# Nanobody variants against a helical face of a bacterial carrier domain

A methionine on a helix of the target, a bacterial carrier domain-containing protein, lay at the centre of the site examined here. Hydrophobic side chains surrounded it, with charged residues along one edge. The binder was a 117-residue nanobody (VHH). All structures and binding effects described here were computed, not measured.

Target sequence: MSLEKNIAEVFALPESAVVDGLALSDIPAWDSLAHMMLIVRLEETYQIQFSGDEIADLRSVGDIRATLQGHGASV

Starting nanobody sequence: QLQLVESGGGLVQAGGSMRLSCAASGSVGGYLFGWHRQAPGKQRELVAAIALGITWYDDSVKGRFTISRDNTKNTVYLQMNSLKVEDTAVYYCARLDEYDLHKAIYWGQGTQVTVSS

Modelled complex:
């Protein structure tokens, strides 16, 4: 499942709305539950573990993509 | 197969405190865990969840309940303070499905919490 599709499903967005400039704080469905859902799904999908600092610093879709790329994920 | 066993429920007066424990037969780290409750005549509802040091609470319990876990003991806890009569329910520990939080991959048997006025 693509990064965009994972984000779209968790936040109840059209996949087309999931662009790197989208700030998580601008997503109406964003809360800590949705955030932890997404992180757990991404760790499973990409077989990586986010650090506490990385989780705290995620502010946008672009941040998520860059962090995954830093772990070697092909996103 | 993961087994979840709740303990710590019982009778408590309104305003009181109670701690629920959920012992897992395997690792709890890296998974989404939560506590659901089901009051008489109502549907089961998620009241607290934990993963990766992130916690979530339903508005009805925020500020009164605290979820935590001890990965070395494979145990998830629910500390309940300032209990109200409306908190009376069967409380279920669950390993939650990260694709549908209304579903659990594993449920515990439930423990009754009764809050008397």
């Amino acid at each position: 499942m693509s990064l965009e599709k994972n984000i779209a499903e968790v936040f109840a967005l059209p996949e087309s709305a999931v662009v790197d400039g989208l700030a998580l704080s601008d997503i109406p469905a964003w809360d800590s539950l949705a955030h932890m859902m997404l992180i757990v799904r991404l760790e499973e999908t990409y077989q990586i573990q986010f650090s506490g600092d990385e989780i705290a610093d995620l502010r946008s879709v672009g941040d998520i993509r860059a962090t995954l790329q830093g772990h070697g994920a092909s996103v | 197969q993961l087994q979840l066993v709740e303990s710590g429920g019982g009778l408590v007066q309104a305003g009181g405190s109670m701690r629920l424990s959920c012992a897992a037969s395997g690792s709890v780290g890296g998974y989404l865990f939560g506590w659901h409750r089901q009051a008489p005549g109502k549907q089961r509802e998620l009241v607290a969840a934990i993963a990766l040091g992130i916690t979530w609470y339903d508005d009805s319990v925020k500020g009164r309940f605290t979820i935590s876990r001890d990965n070395t003991k494979n145990t998830v806890y629910l500390q309940m303070n300032s209990l109200k009569v409306e908190d009376t329910a069967v409380y279920y520990c669950a390993r939650l499905d990260e694709y549908d939080l209304h579903k659990a991959i594993y449920w515990g048997q439930g423990t009754q919490v009764t809050v008397s006025s």

Numbering runs sequentially along each chain and follows no antibody scheme. In the starting model, the target's central M36 was flanked by binder residues L32 (CDR1), A51 and I54 (both CDR2), while CDR3 lay against target L33, M37, V40 and R41. Each mutant carried one edit to the current lead, the best design up to that point.

## The CDR2 tryptophan and the CDR3 edge

It seemed that W56→L, placed in the starting design, was unfavorable to predicted binding. The CDR2 tryptophan had rested against target L33, whereas the leucine mutant could not be placed reliably on the target. Leucine is also hydrophobic, so the missing feature may have been the broad indole ring.

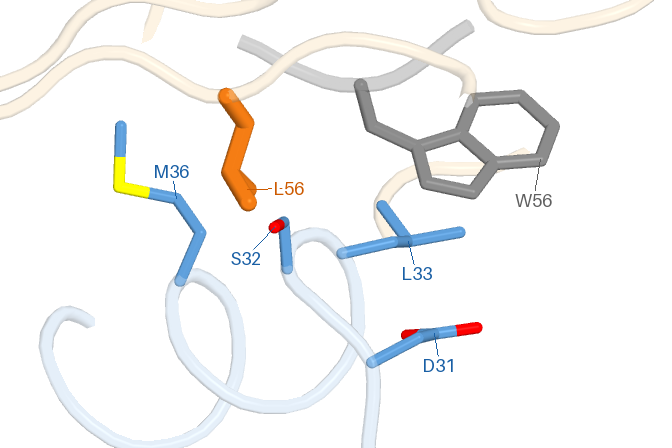
Binder edit W56→L near target D31, S32, L33 and M36, with the old side chain in gray, the new one in orange and target residues in blue. Here and below, any dashes link polar atoms that lie close in one sampled model; the discussion ignores those that don't recur across predictions.

The next edit evaluated was E98→F, and it gave a looser predicted binder than the current lead. E98 in CDR3 had touched target V40 and R41 while lying close to the like-charged E44. Phenylalanine removed that possible repulsion, but no dependable complex emerged. The glutamate's attraction to target R41 may have outweighed the cost of its acidic neighbour.

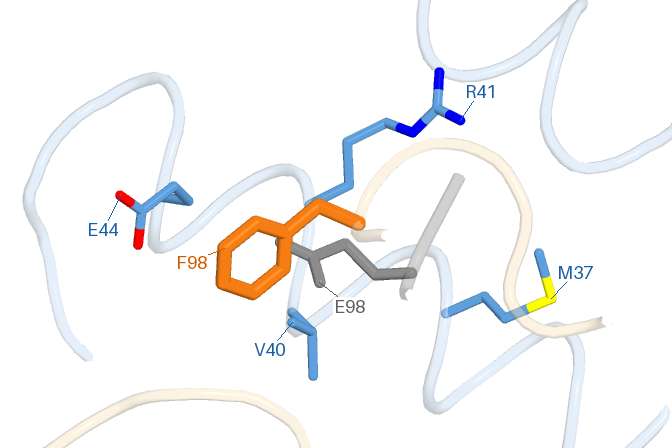
Binder edit E98→F with target M37, V40, R41 and E44.

Computed affinity after Y99→R stood below that of the current lead. The CDR3 tyrosine had lain against target R41, and the mutant's binding mode was uncertain. Aromatic rings pair well with arginine side chains, whereas a second arginine would bring positive charges together.

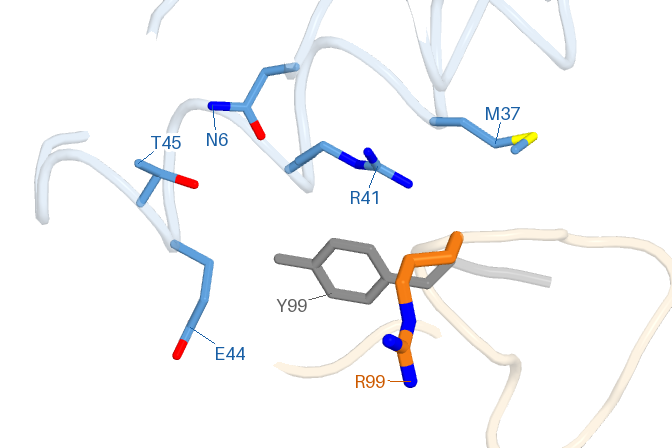
Binder edit Y99→R with target N6, M37, R41, E44 and T45.

At the same position, Y99→A appeared to weaken modelled binding. Alanine offered little to replace the ring against target R41, and no clear pose was found. Since this edit added no charge, repulsion alone was unlikely to explain the position's sensitivity.

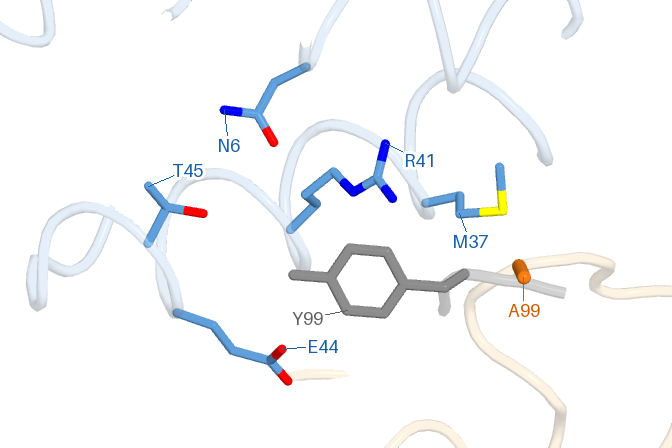
Binder edit Y99→A with target N6, M37, R41, E44 and T45.

## CDR2 beside target S32 and L33

When I54→P was evaluated, the mutant was predicted to bind more loosely than the current lead. The isoleucine had contacted target S32 and M36, but the proline mutant had no well-defined placement. Proline restricts the backbone and lacks an amide hydrogen, so it may have distorted CDR2 as well as removing packing.

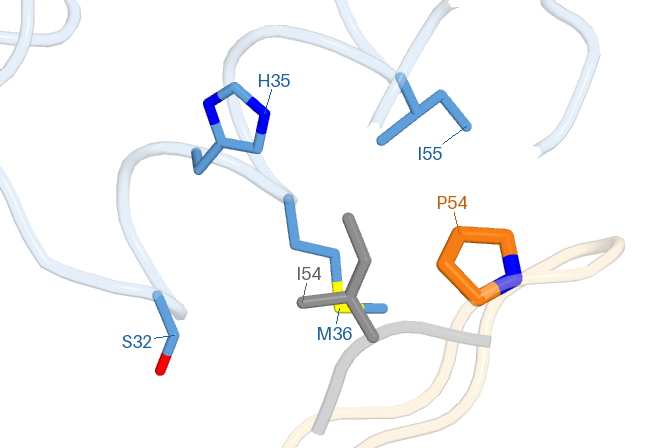
Binder edit I54→P with target S32, H35, M36 and I55.

Predicted affinity after T55→L fell below that of the current lead. Binder T55 had made a backbone hydrogen bond to target S32, and the mutant yielded no trustworthy complex. Leucine has the same backbone groups, which suggested that the threonine side chain helped indirectly, perhaps by holding the local conformation.

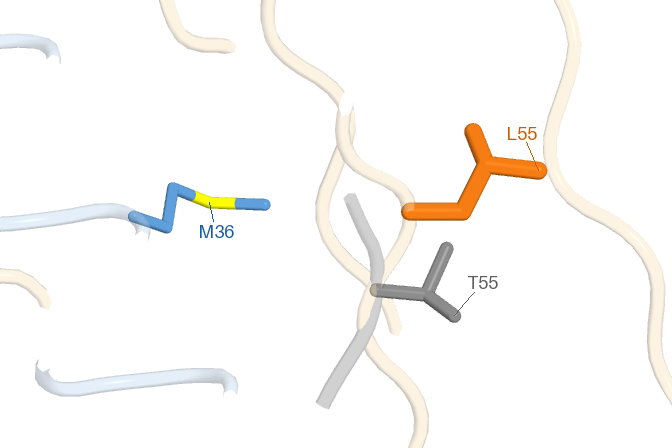
Binder edit T55→L with target M36.

W56→A seemed unfavorable to computed binding. Only a methyl group remained where the indole had met target L33, and the nanobody's position was unresolved. As with leucine, lost surface was a plausible cause. The starting design remained the current lead.

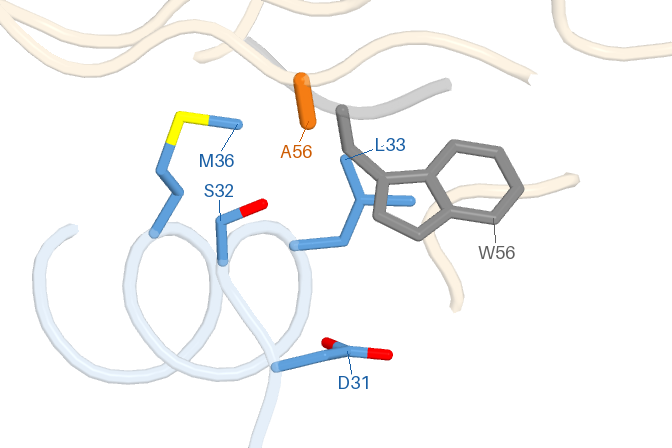
Binder edit W56→A with target D31, S32, L33 and M36.

## CDR1 and CDR2 along the central helix

Evaluation of L32→I in CDR1 gave a tighter predicted binder than the current lead. Leucine had reached only target M36, while isoleucine kept that contact and also met M37 and V40. The two side chains are isomers, so branching closer to the backbone probably fitted this hydrophobic stretch better. The edit was carried forward.

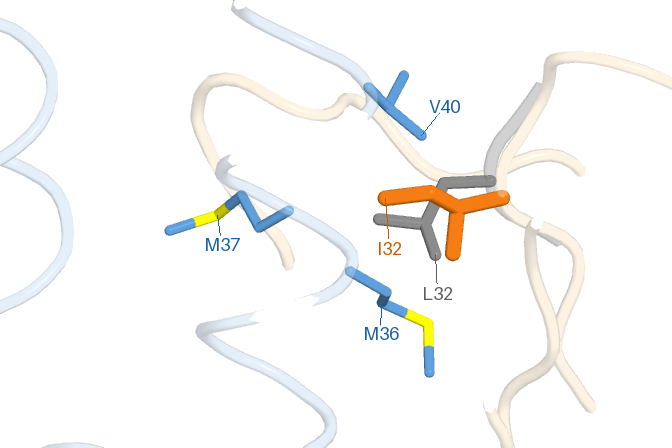
Binder edit L32→I with target M36, M37 and V40.

Modelled affinity after T55→D stood below that of the current lead. The backbone hydrogen bond to target S32 disappeared, the aspartate only grazed target M36, and the nanobody shifted. Binder L52 and I54 gained contacts with target Q49 and I55, respectively, and binder W56 formed a hydrogen bond to target S32. However, binder I32 lost target M36 and M37, and binder A51 also left M36. Neither aspartate nor leucine shares threonine's β-branching, which may have supported the original geometry.

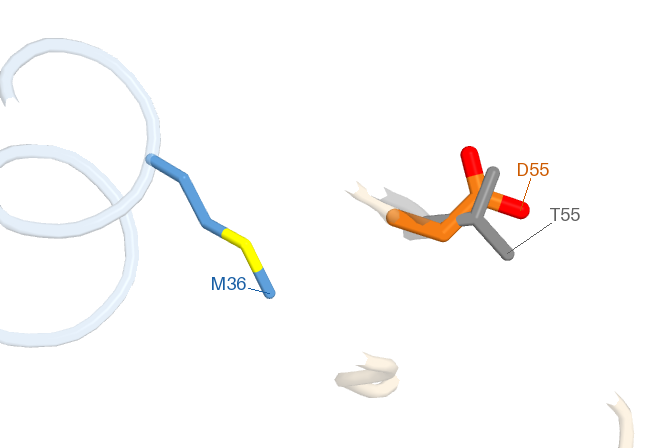
Binder edit T55→D with target M36, the old binder laid onto the new pose.

It seemed that L52→A in CDR2 was inconsequential for predicted binding. In the current lead, the leucine touched target I39, V40 and I55, of which alanine retained only I39. Binder I54 meanwhile gained contacts with target H35 and I55, possibly offsetting the loss. The edit was not kept.

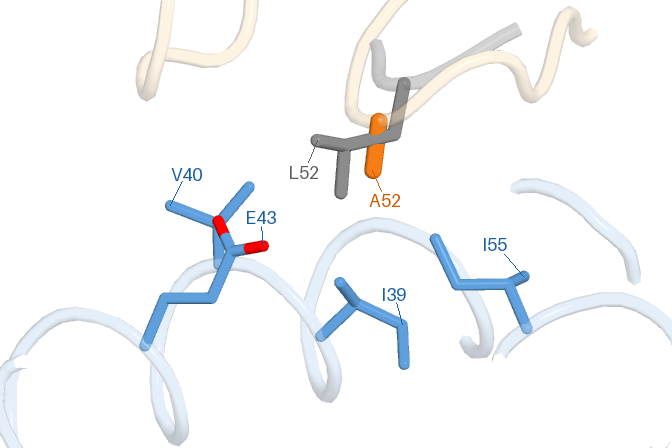
Binder edit L52→A with target I39, V40, E43 and I55.

## Aromatic contacts with target L33 and R41

W56→Y was evaluated next, and the mutant was predicted to bind far more loosely than the current lead. The tryptophan's packing against target L33 gave way to an uncertain complex. Taken with the leucine and alanine mutants, this suggested that the indole's size and shape mattered beyond hydrophobic or aromatic character alone.

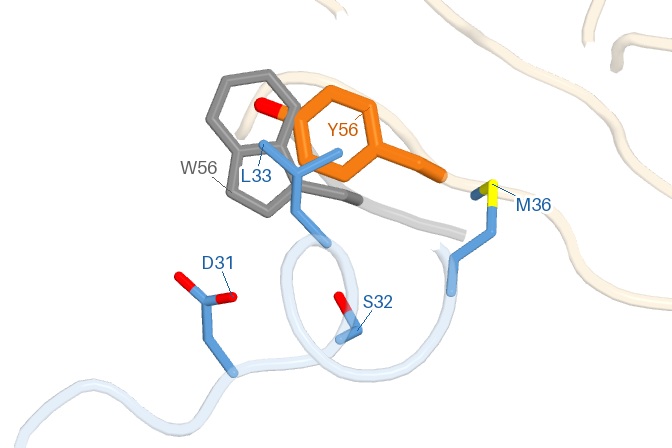
Binder edit W56→Y with target D31, S32, L33 and M36.

Expected affinity after Y99→H stood far below that of the current lead. No reliable arrangement replaced the tyrosine's contact with target R41. Histidine's smaller, more polar ring was probably a poorer partner for the arginine.

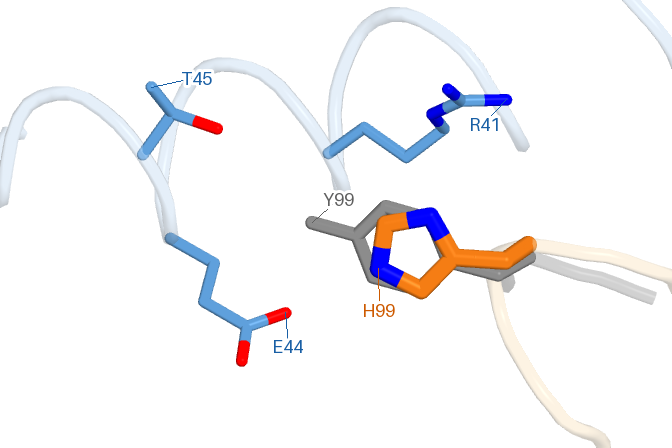
Binder edit Y99→H with target R41, E44 and T45.

Y99→L appeared strongly unfavorable to modelled binding. It put an aliphatic group where the ring had met target R41, and the complex was again poorly defined. All the replacements at this position were consistent with a preference for a large, electron-rich ring, although a role for the hydroxyl could not be excluded.

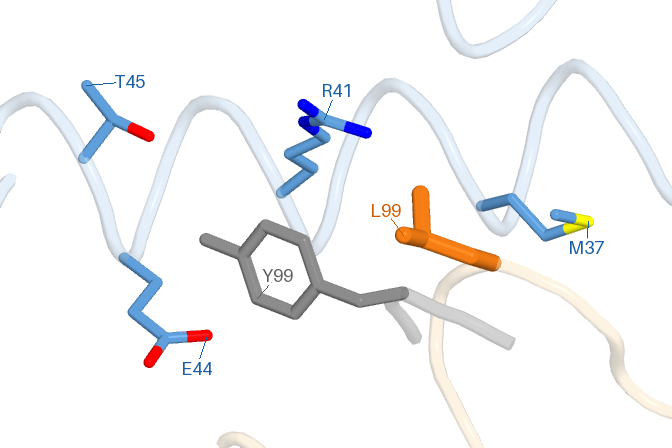
Binder edit Y99→L with target M37, R41, E44 and T45.

## The hydrophobic centre and the CDR3 flank

On evaluation, A51→V gave a far looser predicted binder than the current lead. Valine kept alanine's contact with target M36 and added V40, and binder I54 reached target I55. Elsewhere, binder I32 lost target M37, framework L46 lost target L33, and binder L52 lost target I39. Extra bulk at the centre may have propped the surfaces apart, trading wider packing for a local gain.

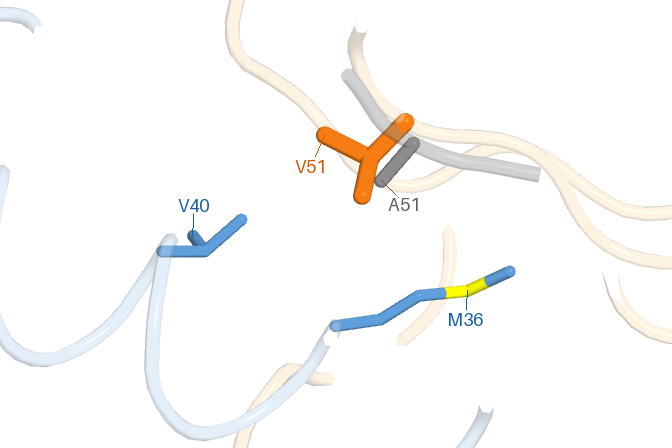
Binder edit A51→V with target M36 and V40.

Predicted affinity after K103→G stood above that of the current lead. Neither residue at this CDR3 position touched the target consistently, so contacts did not explain the result. An effect on loop conformation or net charge was possible. The edit was carried forward alongside L32→I.

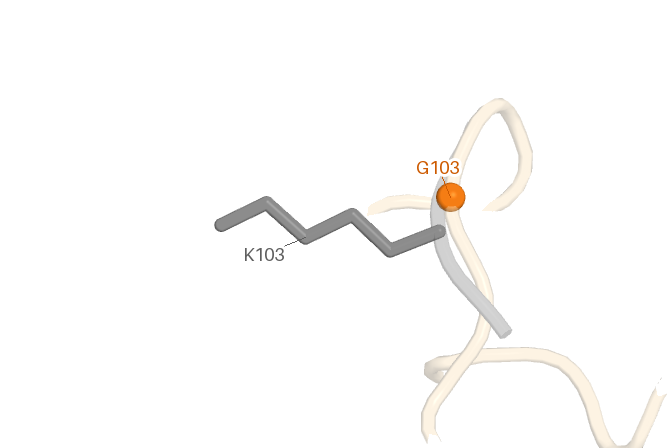
Binder edit K103→G, with no target residue close enough to be drawn.

It seemed that L52→F, placed in the current lead, favored predicted binding. In this background the leucine touched target I39 and V40, and phenylalanine retained both while extending to M36, E43 and I55. The ring probably covered the hydrophobic patch more fully. Because alanine had earlier matched leucine, the benefit appeared to reflect the ring's fit rather than a steady gain with size. This edit was also kept.

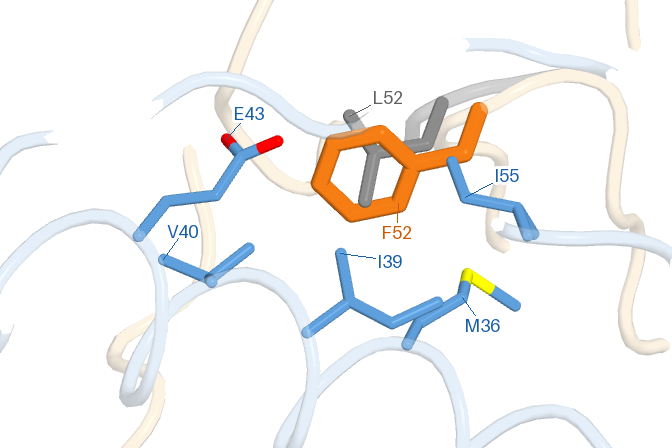
Binder edit L52→F with target M36, I39, V40, E43 and I55.

When I32→V was evaluated, the mutant was predicted to bind about as tightly as the current lead. Valine held target M36 but gave up M37 and V40. Binder L96 picked up target M37, perhaps in compensation, while binder L101 lost target L33. The result suggested that β-branching, which valine shares and leucine lacks, mattered more than reach. Isoleucine was retained.

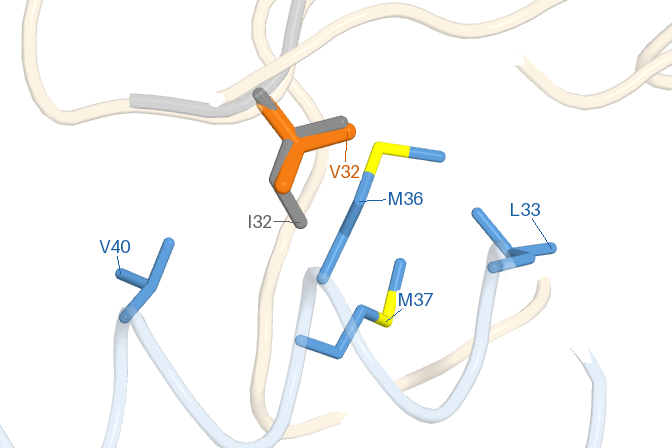
Binder edit I32→V with target L33, M36, M37 and V40.

## The interface as a whole

The best design combined L32→I, L52→F and K103→G. It was predicted to bind far better than the starting nanobody, although confidence in its modelled interface was moderate.

Final nanobody sequence: QLQLVESGGGLVQAGGSMRLSCAASGSVGGYIFGWHRQAPGKQRELVAAIAFGITWYDDSVKGRFTISRDNTKNTVYLQMNSLKVEDTAVYYCARLDEYDLHGAIYWGQGTQVTVSS

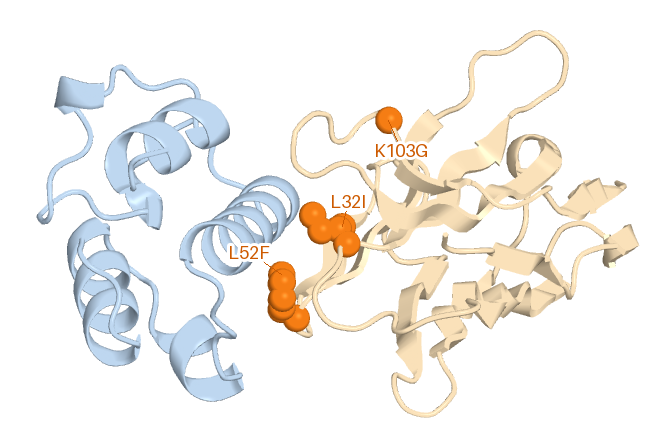
The whole final complex, with the target in pale blue, the binder in pale orange and side chains that differ from the start as orange spheres.

The predictions favored close hydrophobic coverage of target M36, M37, I39 and V40, supplied by a β-branched side chain at binder position 32, a small alanine at 51 and phenylalanine at 52. Around that centre, they favored keeping binder W56 against target L33, binder E98 and Y99 against target R41, and binder I54 and T55 beside target S32. Glycine was preferred to lysine at binder position 103, without a steady contact to explain it.

On the binder, the predictions argued against added bulk at 51, proline at 54, leucine or aspartate at 55, phenylalanine at 98, and every replacement tried for W56 and Y99, including smaller aromatic rings.